User: The site on this target, a DOMON-like domain-containing protein from Pseudomonadota, poses a mixed problem. Aromatic and greasy patches lie beside charges of both signs, and the loops expose backbone polar groups. A small helical binder has to cover the first without leaving the others unpaired. These are the two chains, numbered sequentially.
Target: MTIKLLHCHSATPNDSIDSLSVEIERDAEAGLTLRYRLAGHLEKILIPAAKPSAAGDGLWRHTCFEAFAAAAGTSAYREFNFSPSREWAAYAFGDYRARRPWSIGTPPVIEVSQPQDQLLLTARIAADDLPAGDRLTLGLTAVIESIDGNLSYWALHHPGEKPDFHDRAGFVYPLDSILSDNPLK
Starting binder: MKKTLEEILLEAVEEIEDDEGINEYWAFYLIRQVLRKYKKSGRLEEFKREFESKKNPREQVDYLFENIKF
How does the starting design meet the site?

Reply: Mostly through helix 2 of the binder. Its Tyr25 lies against the target's Trp60, Tyr153, Phe165 and His166, while Trp26 covers Ala11, Lys162 and Pro163. Phe28 rests on Trp60, Arg61 and Leu151, and Tyr29 on Thr12, Leu151 and Tyr153. The polar work falls to Arg32, which pairs with Glu145 and hydrogen-bonds to the backbone of Arg61 and Gly149, and to Gln33 and Arg36, which reach Asn150 and Asp148. On helix 1, Glu17 forms a salt bridge with Arg97. All of this is modelled: structures and outcomes alike are computed, and no experiment has tested them.

User: Take isoleucine 22 to leucine, in the loop before helix 2, together with tyrosine 29 to phenylalanine, on helix 2. Does predicted binding to the target go down?

Reply: No, it is predicted to stay level, so the starting design remains the current lead. Residue 22 only grazes the target's Arg97, before and after. Phe29 keeps all of the tyrosine's contacts, with Thr12, Leu151 and Tyr153. Arg32 loses its hydrogen bond to the backbone of Arg61, with no visible cost. The likely reason for the tie is that both replacements preserve greasy character.

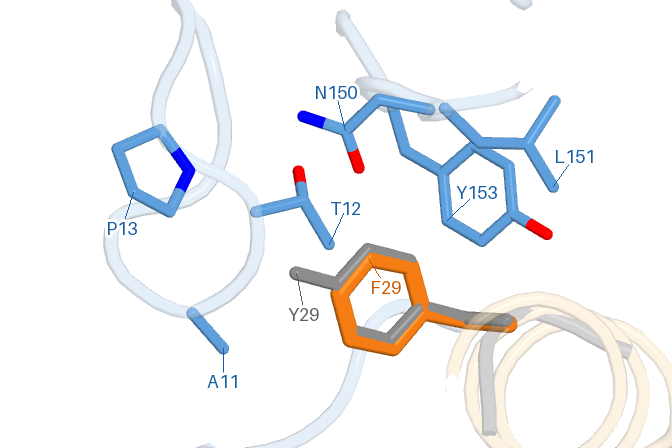
Tyrosine 29 to phenylalanine, with the old side chain in gray, the new one in orange and target residues Thr12, Leu151 and Tyr153 among those in blue. Here and below, any dashes link polar atoms that lie close in one sampled model; the text goes by what most predictions agree on, which may be fewer bonds.

User: What is the predicted verdict on leucine 10 to phenylalanine with glutamate 17 to methionine, both on helix 1?

Reply: Favorable: the model expects stronger binding, and this variant becomes the current lead. Leu10 has only a glancing contact with the target's Arg61, whereas Phe10 lies against Trp60. Met17 gives up the salt bridge with Arg97, but neighboring Asp18 picks one up. An added aromatic contact on Trp60 plausibly helps, though the two replacements come together and can't be credited separately.

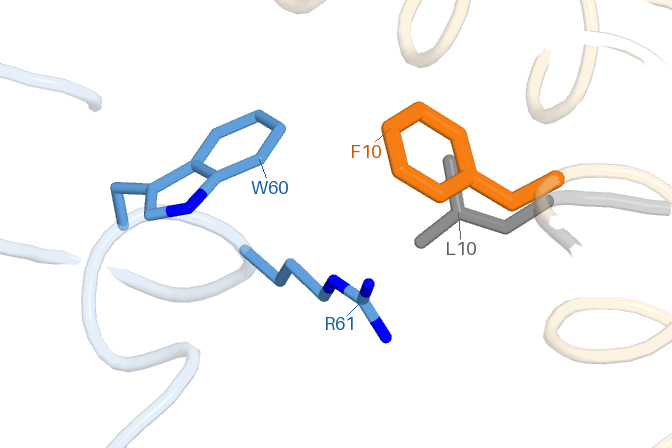
Leucine 10 to phenylalanine, shown with target residues Trp60 and Arg61.

User: A colleague thinks that a variant with tyrosine 25 to serine, tyrosine 29 to serine and glutamine 33 to arginine, all on helix 2, binds more poorly than the current lead. Do the predictions agree?

Reply: Yes, they put it far below the lead, which stays as it is. The tyrosines cover Trp60, Leu151 and Tyr153 between them, and Gln33 hydrogen-bonds to Asn150. The model no longer places the variant reliably, so there are no new contacts to read. Two small polar serines probably leave too much greasy surface uncovered, but the share due to Arg33 is unknown.

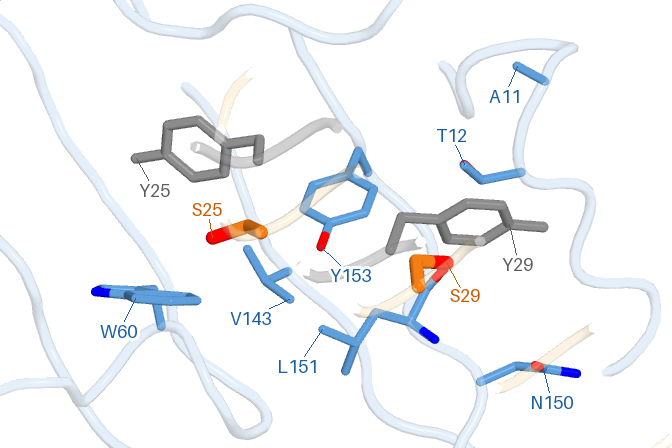
Tyrosines 25 and 29 to serine, shown near target residues Trp60, Leu151 and Tyr153.

User: And tyrosine 29 to phenylalanine on its own, now in the current lead: does predicted binding drop?

Reply: No, it is again predicted to hold level, and the lead is unchanged. Phe29 touches the same Thr12, Leu151 and Tyr153 as the tyrosine does. With nothing else altered, this suggests that the aromatic ring matters here and the hydroxyl is dispensable.

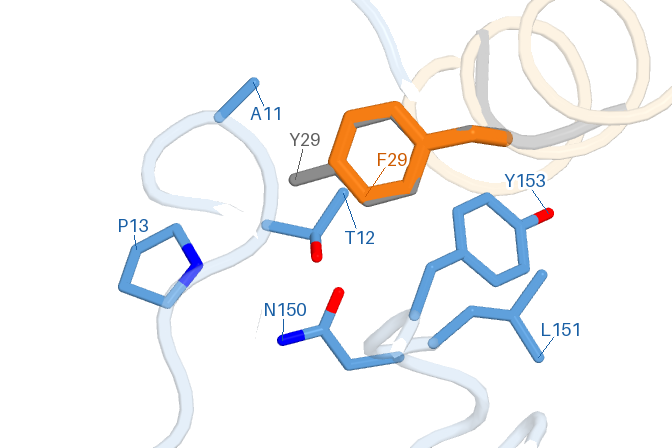
Tyrosine 29 to phenylalanine in the current lead, with target residues Thr12, Leu151 and Tyr153 among those drawn.

User: What is the predicted verdict on three helix 2 replacements together: glutamate 24 to aspartate, tryptophan 26 to tyrosine and arginine 32 to histidine?

Reply: Unfavorable: much weaker binding is predicted, and the lead stands. Asp24 keeps the contact with Trp60 and the salt bridge with Arg97 that Glu24 has in the lead. Tyr26 holds on to Lys162 but loses Ala11 and Pro163. His32 still reaches the backbone of Gly149 and touches Leu151, yet it loses the salt bridge with Glu145 and the bond to Arg61's backbone. Histidine is shorter and less reliably charged than arginine, a likely part of the drop, though Tyr26 may contribute too.

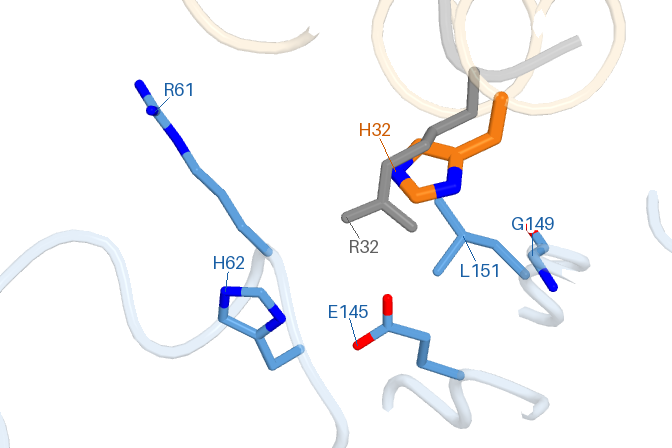
Arginine 32 to histidine, shown with target residues Arg61, His62, Glu145, Gly149 and Leu151.

User: Is a variant with glutamate 24 to glutamine and tyrosine 29 to isoleucine, also on helix 2, predicted to bind more poorly than the current lead?

Reply: Yes, far more poorly, so neither replacement is kept. Gln24 stays against Trp60 without the salt bridge to Arg97. Ile29 keeps Tyr153 but loses Thr12 and Leu151. Around them, Tyr25 moves toward Pro163 and Asp164 and loses its hydrogen bond to Glu66, while Gln33 loses its bond to Asn150. Isoleucine is greasy but has no flat ring, which may be why it covers less; the pair can't be separated.

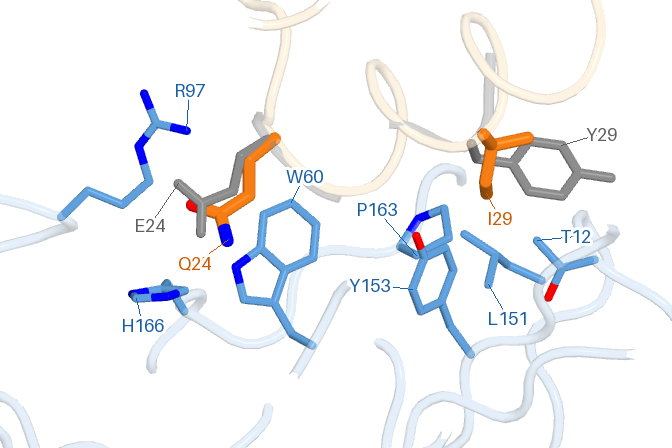
Glutamate 24 to glutamine and tyrosine 29 to isoleucine, with target residues Trp60, Arg97, Leu151 and Tyr153 among those drawn.

User: Does phenylalanine 28 to methionine, in the middle of helix 2, lower predicted binding?

Reply: No, it raises it, by the model's estimate, and Met28 joins the current lead. Methionine touches the same three target residues as phenylalanine: Trp60, Arg61 and Leu151. Arg36 even loses its hydrogen bond to the backbone of Asp148. The contact list therefore doesn't explain the gain; a flexible greasy chain may simply fit this spot better than a rigid ring.

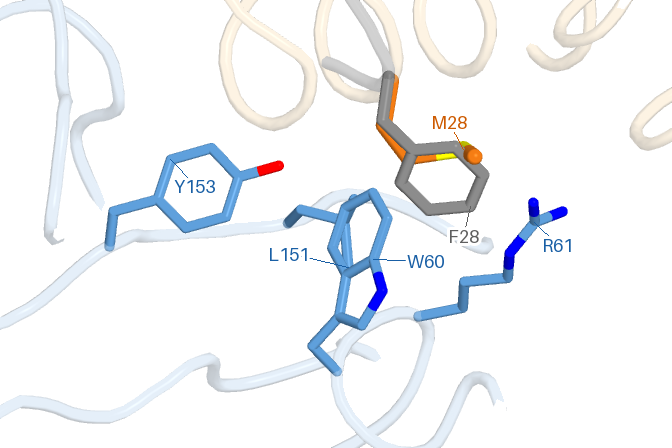
Phenylalanine 28 to methionine, shown with target residues Trp60, Arg61, Leu151 and Tyr153.

User: What is the predicted verdict on methionine 28 back to phenylalanine, combined with tyrosine 29 to aspartate?

Reply: Unfavorable, and by a wide margin in the predictions; the lead keeps Met28 and Tyr29. The model can't settle on a trustworthy placement for the variant. Phe28 was already tolerated in the earlier lead, so the suspicion falls on Asp29, which sets a negative charge where a tyrosine lies against Thr12, Leu151 and Tyr153.

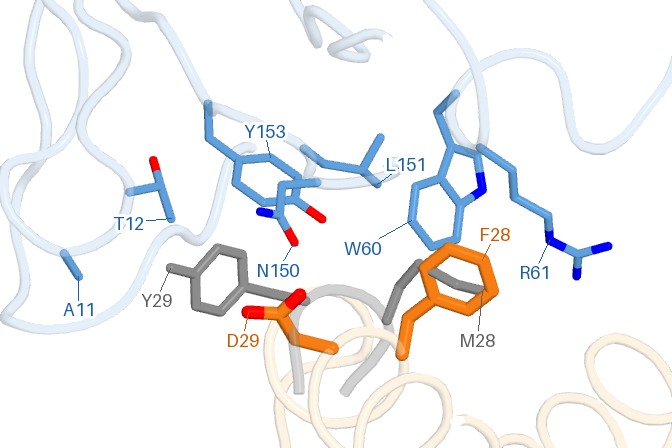
Methionine 28 to phenylalanine and tyrosine 29 to aspartate, with target residues Trp60, Arg61, Leu151 and Tyr153 among those drawn.

User: Would glutamate 6 to lysine, on helix 1, with tyrosine 25 to arginine, on helix 2, be predicted to bind worse than the current lead?

Reply: Yes, much worse, and the lead is unchanged. Glu6 makes only slight contact with the target's Arg61, while Tyr25 sits among Trp60, Tyr153, Phe165 and His166. No reliable placement emerges for the variant. Swapping an aromatic ring for a charged chain in that largely aromatic pocket is a plausible cause, but Lys6 also brings a positive charge near Arg61, so the blame stays shared.

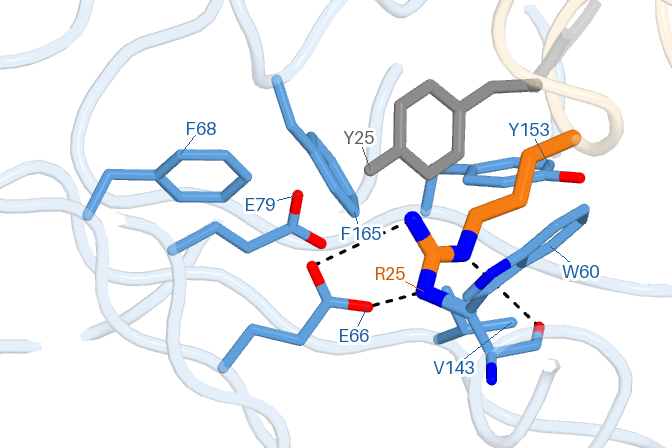
Tyrosine 25 to arginine, with target residues Trp60, Glu66, Tyr153 and Phe165 among those drawn.

User: Now three neighbors on helix 2: glutamate 24 to serine, tyrosine 25 to leucine and tryptophan 26 to aspartate. Does predicted binding go down?

Reply: Yes, it falls steeply in the predictions, and none of the three is adopted. Ser24 still touches Trp60 but loses the salt bridge with Arg97. Leu25 keeps Trp60, Tyr153 and Phe165, gains Pro163 and loses His166. Asp26 has only slight contact with Lys162 and Pro163, and none with Ala11. The small, charged aspartate can't replace tryptophan's broad greasy surface, which probably hurts, though the other two changes may add to it.

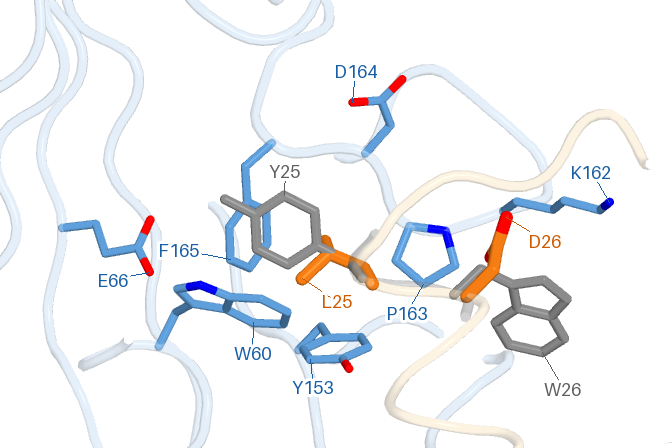
Tyrosine 25 to leucine and tryptophan 26 to aspartate, with target residues Trp60, Tyr153, Lys162 and Pro163 among those drawn.

User: What is the predicted verdict on aspartate 18 to threonine, at helix 1, with glutamate 24 to serine and glutamine 33 to tyrosine on helix 2?

Reply: Unfavorable: far weaker binding is expected, and the lead stays put. Residue 18 has no lasting target contact in the current lead, nor as threonine. Ser24 keeps Trp60 and trades the salt bridge with Arg97 for a hydrogen bond. Tyr33 loses the hydrogen bond that Gln33 makes to Asn150, and Arg36 moves off Gly149. The lost polar contact at 33 may matter, but the set doesn't isolate it.

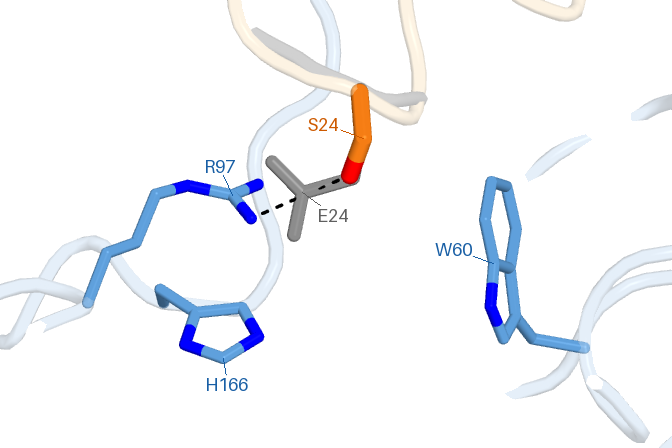
Glutamate 24 to serine, shown with target residues Trp60, Arg97 and His166.

User: Is glutamate 24 to aspartate with arginine 32 to aspartate predicted to bind less well than the current lead?

Reply: Yes, far less well, so both original residues stay. Arg32 pairs with the target's Glu145 in the lead, and the variant has no dependable modelled placement. The likeliest reason is charge: Asp32 would put a negative group near Glu145, where a positive one belongs. Asp24 keeps its residue's charge, but its own effect isn't tested alone.

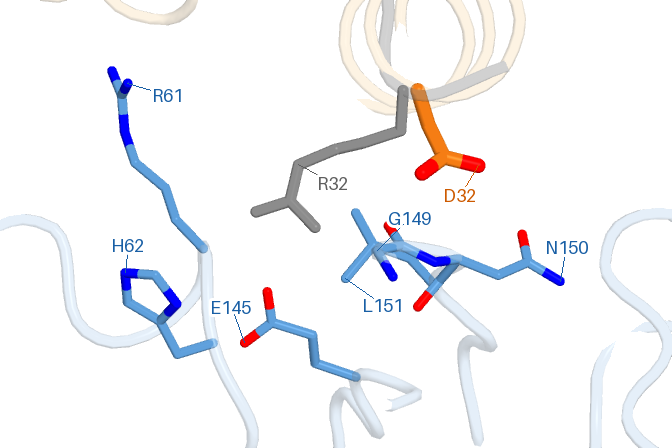
Arginine 32 to aspartate, laid onto the earlier design's pose, with target residues Arg61, Glu145, Gly149 and Leu151 among those drawn.

User: Then arginine 32 to phenylalanine, with nothing else changed: does predicted binding go down?

Reply: Yes, it drops sharply by the model's account, and Arg32 remains in the lead. This single replacement isolates the position. Phenylalanine could still offer Leu151 a greasy surface, but it has neither the charge to pair with Glu145 nor a polar group for the backbone of Arg61 and Gly149. Losing those polar interactions probably accounts for the fall.

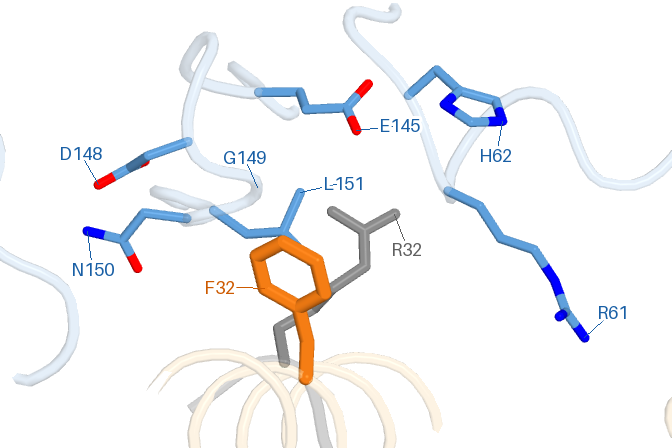
Arginine 32 to phenylalanine, laid onto the earlier design's pose, with target residues Arg61, Glu145, Gly149 and Leu151 among those drawn.

User: What is the predicted verdict on glutamate 24 to lysine, methionine 28 to leucine and arginine 32 to tryptophan, all on helix 2?

Reply: Unfavorable, again with a large predicted loss; the lead is untouched. The model gives no dependable placement, so the new side chains' contacts are unknown. Trp32 has no positive charge for Glu145, which is enough to suspect it first. Lys24 and Leu28 can't be judged from this combination.

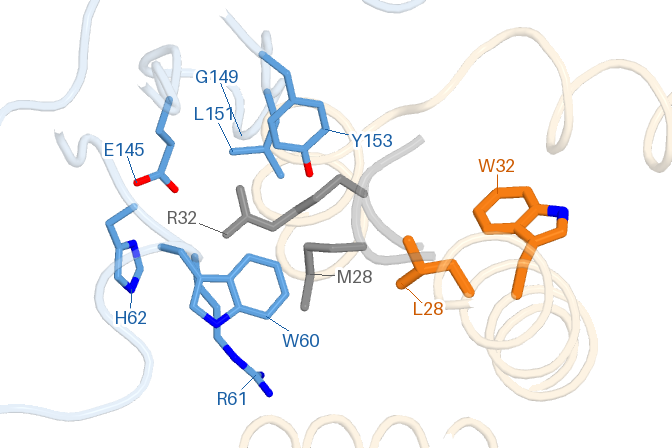
Methionine 28 to leucine and arginine 32 to tryptophan, laid onto the earlier design's pose, with target residues Trp60, Arg61, Glu145 and Leu151 among those drawn.

User: Does a variant with asparagine 23 to phenylalanine, in the loop, plus tyrosine 25 to phenylalanine and tyrosine 29 to isoleucine, on helix 2, look weaker than the current lead?

Reply: Yes, much weaker in the predictions, and the lead holds. Asn23 hydrogen-bonds to the backbone of Pro163 and touches Asp164; phenylalanine has no polar side-chain group to do the same. That may contribute, as may the loss of an aromatic ring at 29. The variant lacks a reliable modelled placement, so the three can't be ranked, and Phe25 remains unjudged.

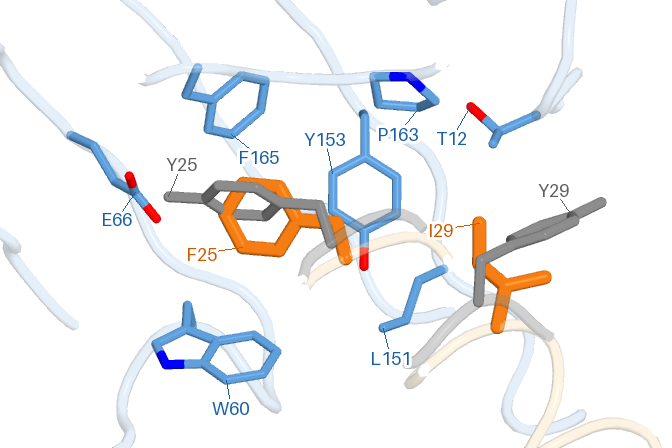
Tyrosine 25 to phenylalanine and tyrosine 29 to isoleucine, with target residues Trp60, Leu151, Tyr153 and Phe165 among those drawn.

User: Next, glutamate 20 to valine on helix 1, glutamate 24 to lysine on helix 2 and isoleucine 68 to alanine on helix 4. Does predicted binding go down?

Reply: No, it goes up in the predictions, and all three replacements enter the current lead. Residues 20 and 68 have no lasting target contact before or after. Lys24 stays against Trp60 but loses the salt bridge with Arg97, so that bridge is evidently not essential in the model. Meanwhile Tyr25 gains contact with Asp164 and a hydrogen bond to His166. Those gains may help, but the contacts don't show which replacement is responsible.

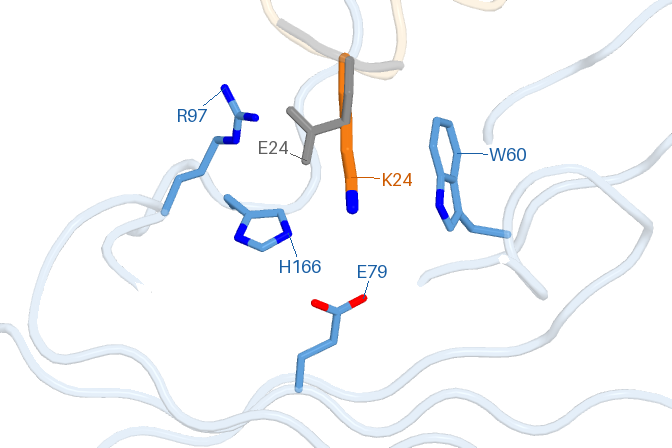
Glutamate 24 to lysine, shown with target residues Trp60, Glu79, Arg97 and His166.

User: What is the predicted verdict on glutamate 6 to proline, on helix 1, with arginine 32 to leucine, on helix 2?

Reply: Unfavorable: a large loss of binding is predicted, and the lead keeps both residues. In the current lead Glu6 forms a salt bridge with the target's Arg61, and Arg32 one with Glu145. Neither proline nor leucine carries a charge, so both pairings become impossible, a likely cause of the fall. No reliable placement is modelled, and the two effects can't be divided.

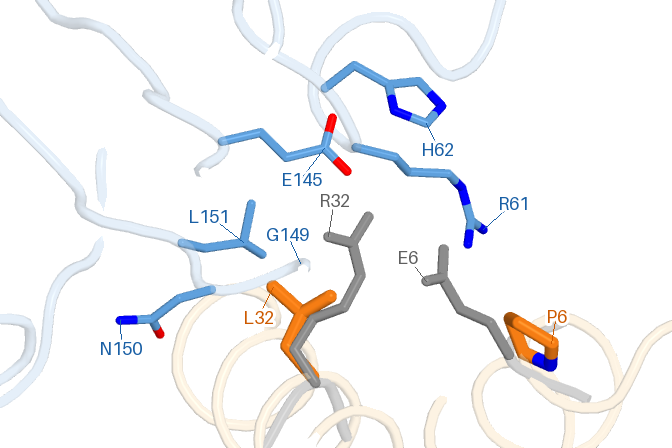
Glutamate 6 to proline and arginine 32 to leucine, laid onto the earlier design's pose, with target residues Arg61, Glu145, Gly149 and Leu151 among those drawn.

User: Is phenylalanine 47 to leucine, on helix 3, predicted to bind more poorly than the current lead?

Reply: No, binding is predicted to be comparable, and the lead keeps Phe47. This residue has no lasting contact with the target, and neither does the leucine. A greasy-for-greasy exchange away from the interface would be expected to change little.

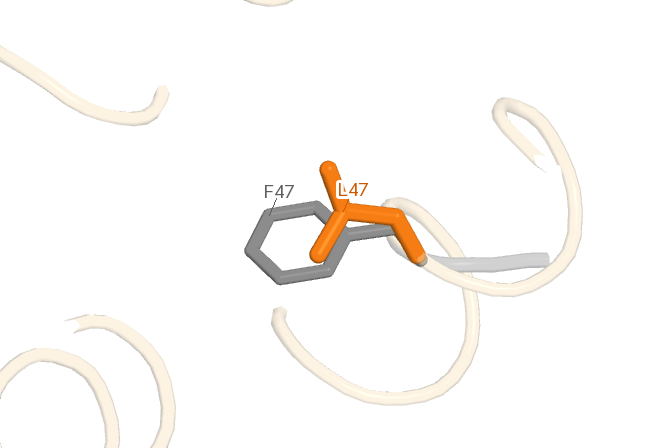
Phenylalanine 47 to leucine, a position with no target residue close enough to be drawn.

User: Which design stands at the end, and what does this target want from a binder?

Reply: The overall best is the lead carrying phenylalanine 10, methionine 17, valine 20, lysine 24, methionine 28 and alanine 68, and it is predicted to be far better than the start.
Final binder: MKKTLEEILFEAVEEIMDDVGINKYWAMYLIRQVLRKYKKSGRLEEFKREFESKKNPREQVDYLFENAKF

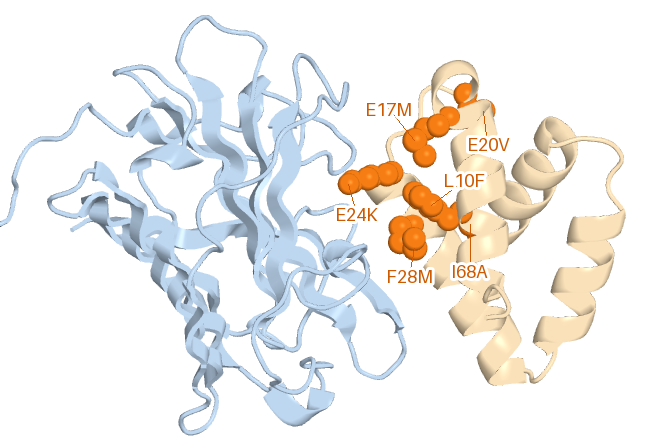
The whole final complex, with the target in pale blue, the binder in pale orange and the side chains that differ from the start as orange spheres.

User: Which positions carry that interface, and what should be avoided?

Reply: The predictions favor arginine at 32 most clearly. Histidine, aspartate, phenylalanine, tryptophan and leucine all coincide with large losses there, and phenylalanine does so alone. The target's Glu145 and nearby backbone groups call for a long, positively charged side chain.

At 29 they favor an aromatic ring against Thr12, Leu151 and Tyr153. Tyrosine and phenylalanine rank alike, while serine, isoleucine and aspartate appear only in variants that fall far behind. At 28, beside Trp60, Arg61 and Leu151, methionine ranks above phenylalanine; leucine is unresolved.

Tyr25 and Trp26 are best kept as broad aromatic surfaces over Trp60, Tyr153, Phe165 and Pro163. Every replacement tried at either falls in a losing combination, so this advice is less certain. The same doubt covers keeping Asn23 and Gln33 for their hydrogen bonds, and Glu6 for Arg61. Arg36, which pairs with Asp148, is never varied.

Phenylalanine at 10 is favored for reaching Trp60, though it arrives together with Met17. Lysine at 24 is accepted in the best design, so a salt bridge to Arg97 from that position looks optional. What the predictions advise against is clearest at 32, where the positive charge should not be given up, and probable at 29, where an acidic or small polar residue would face a greasy patch.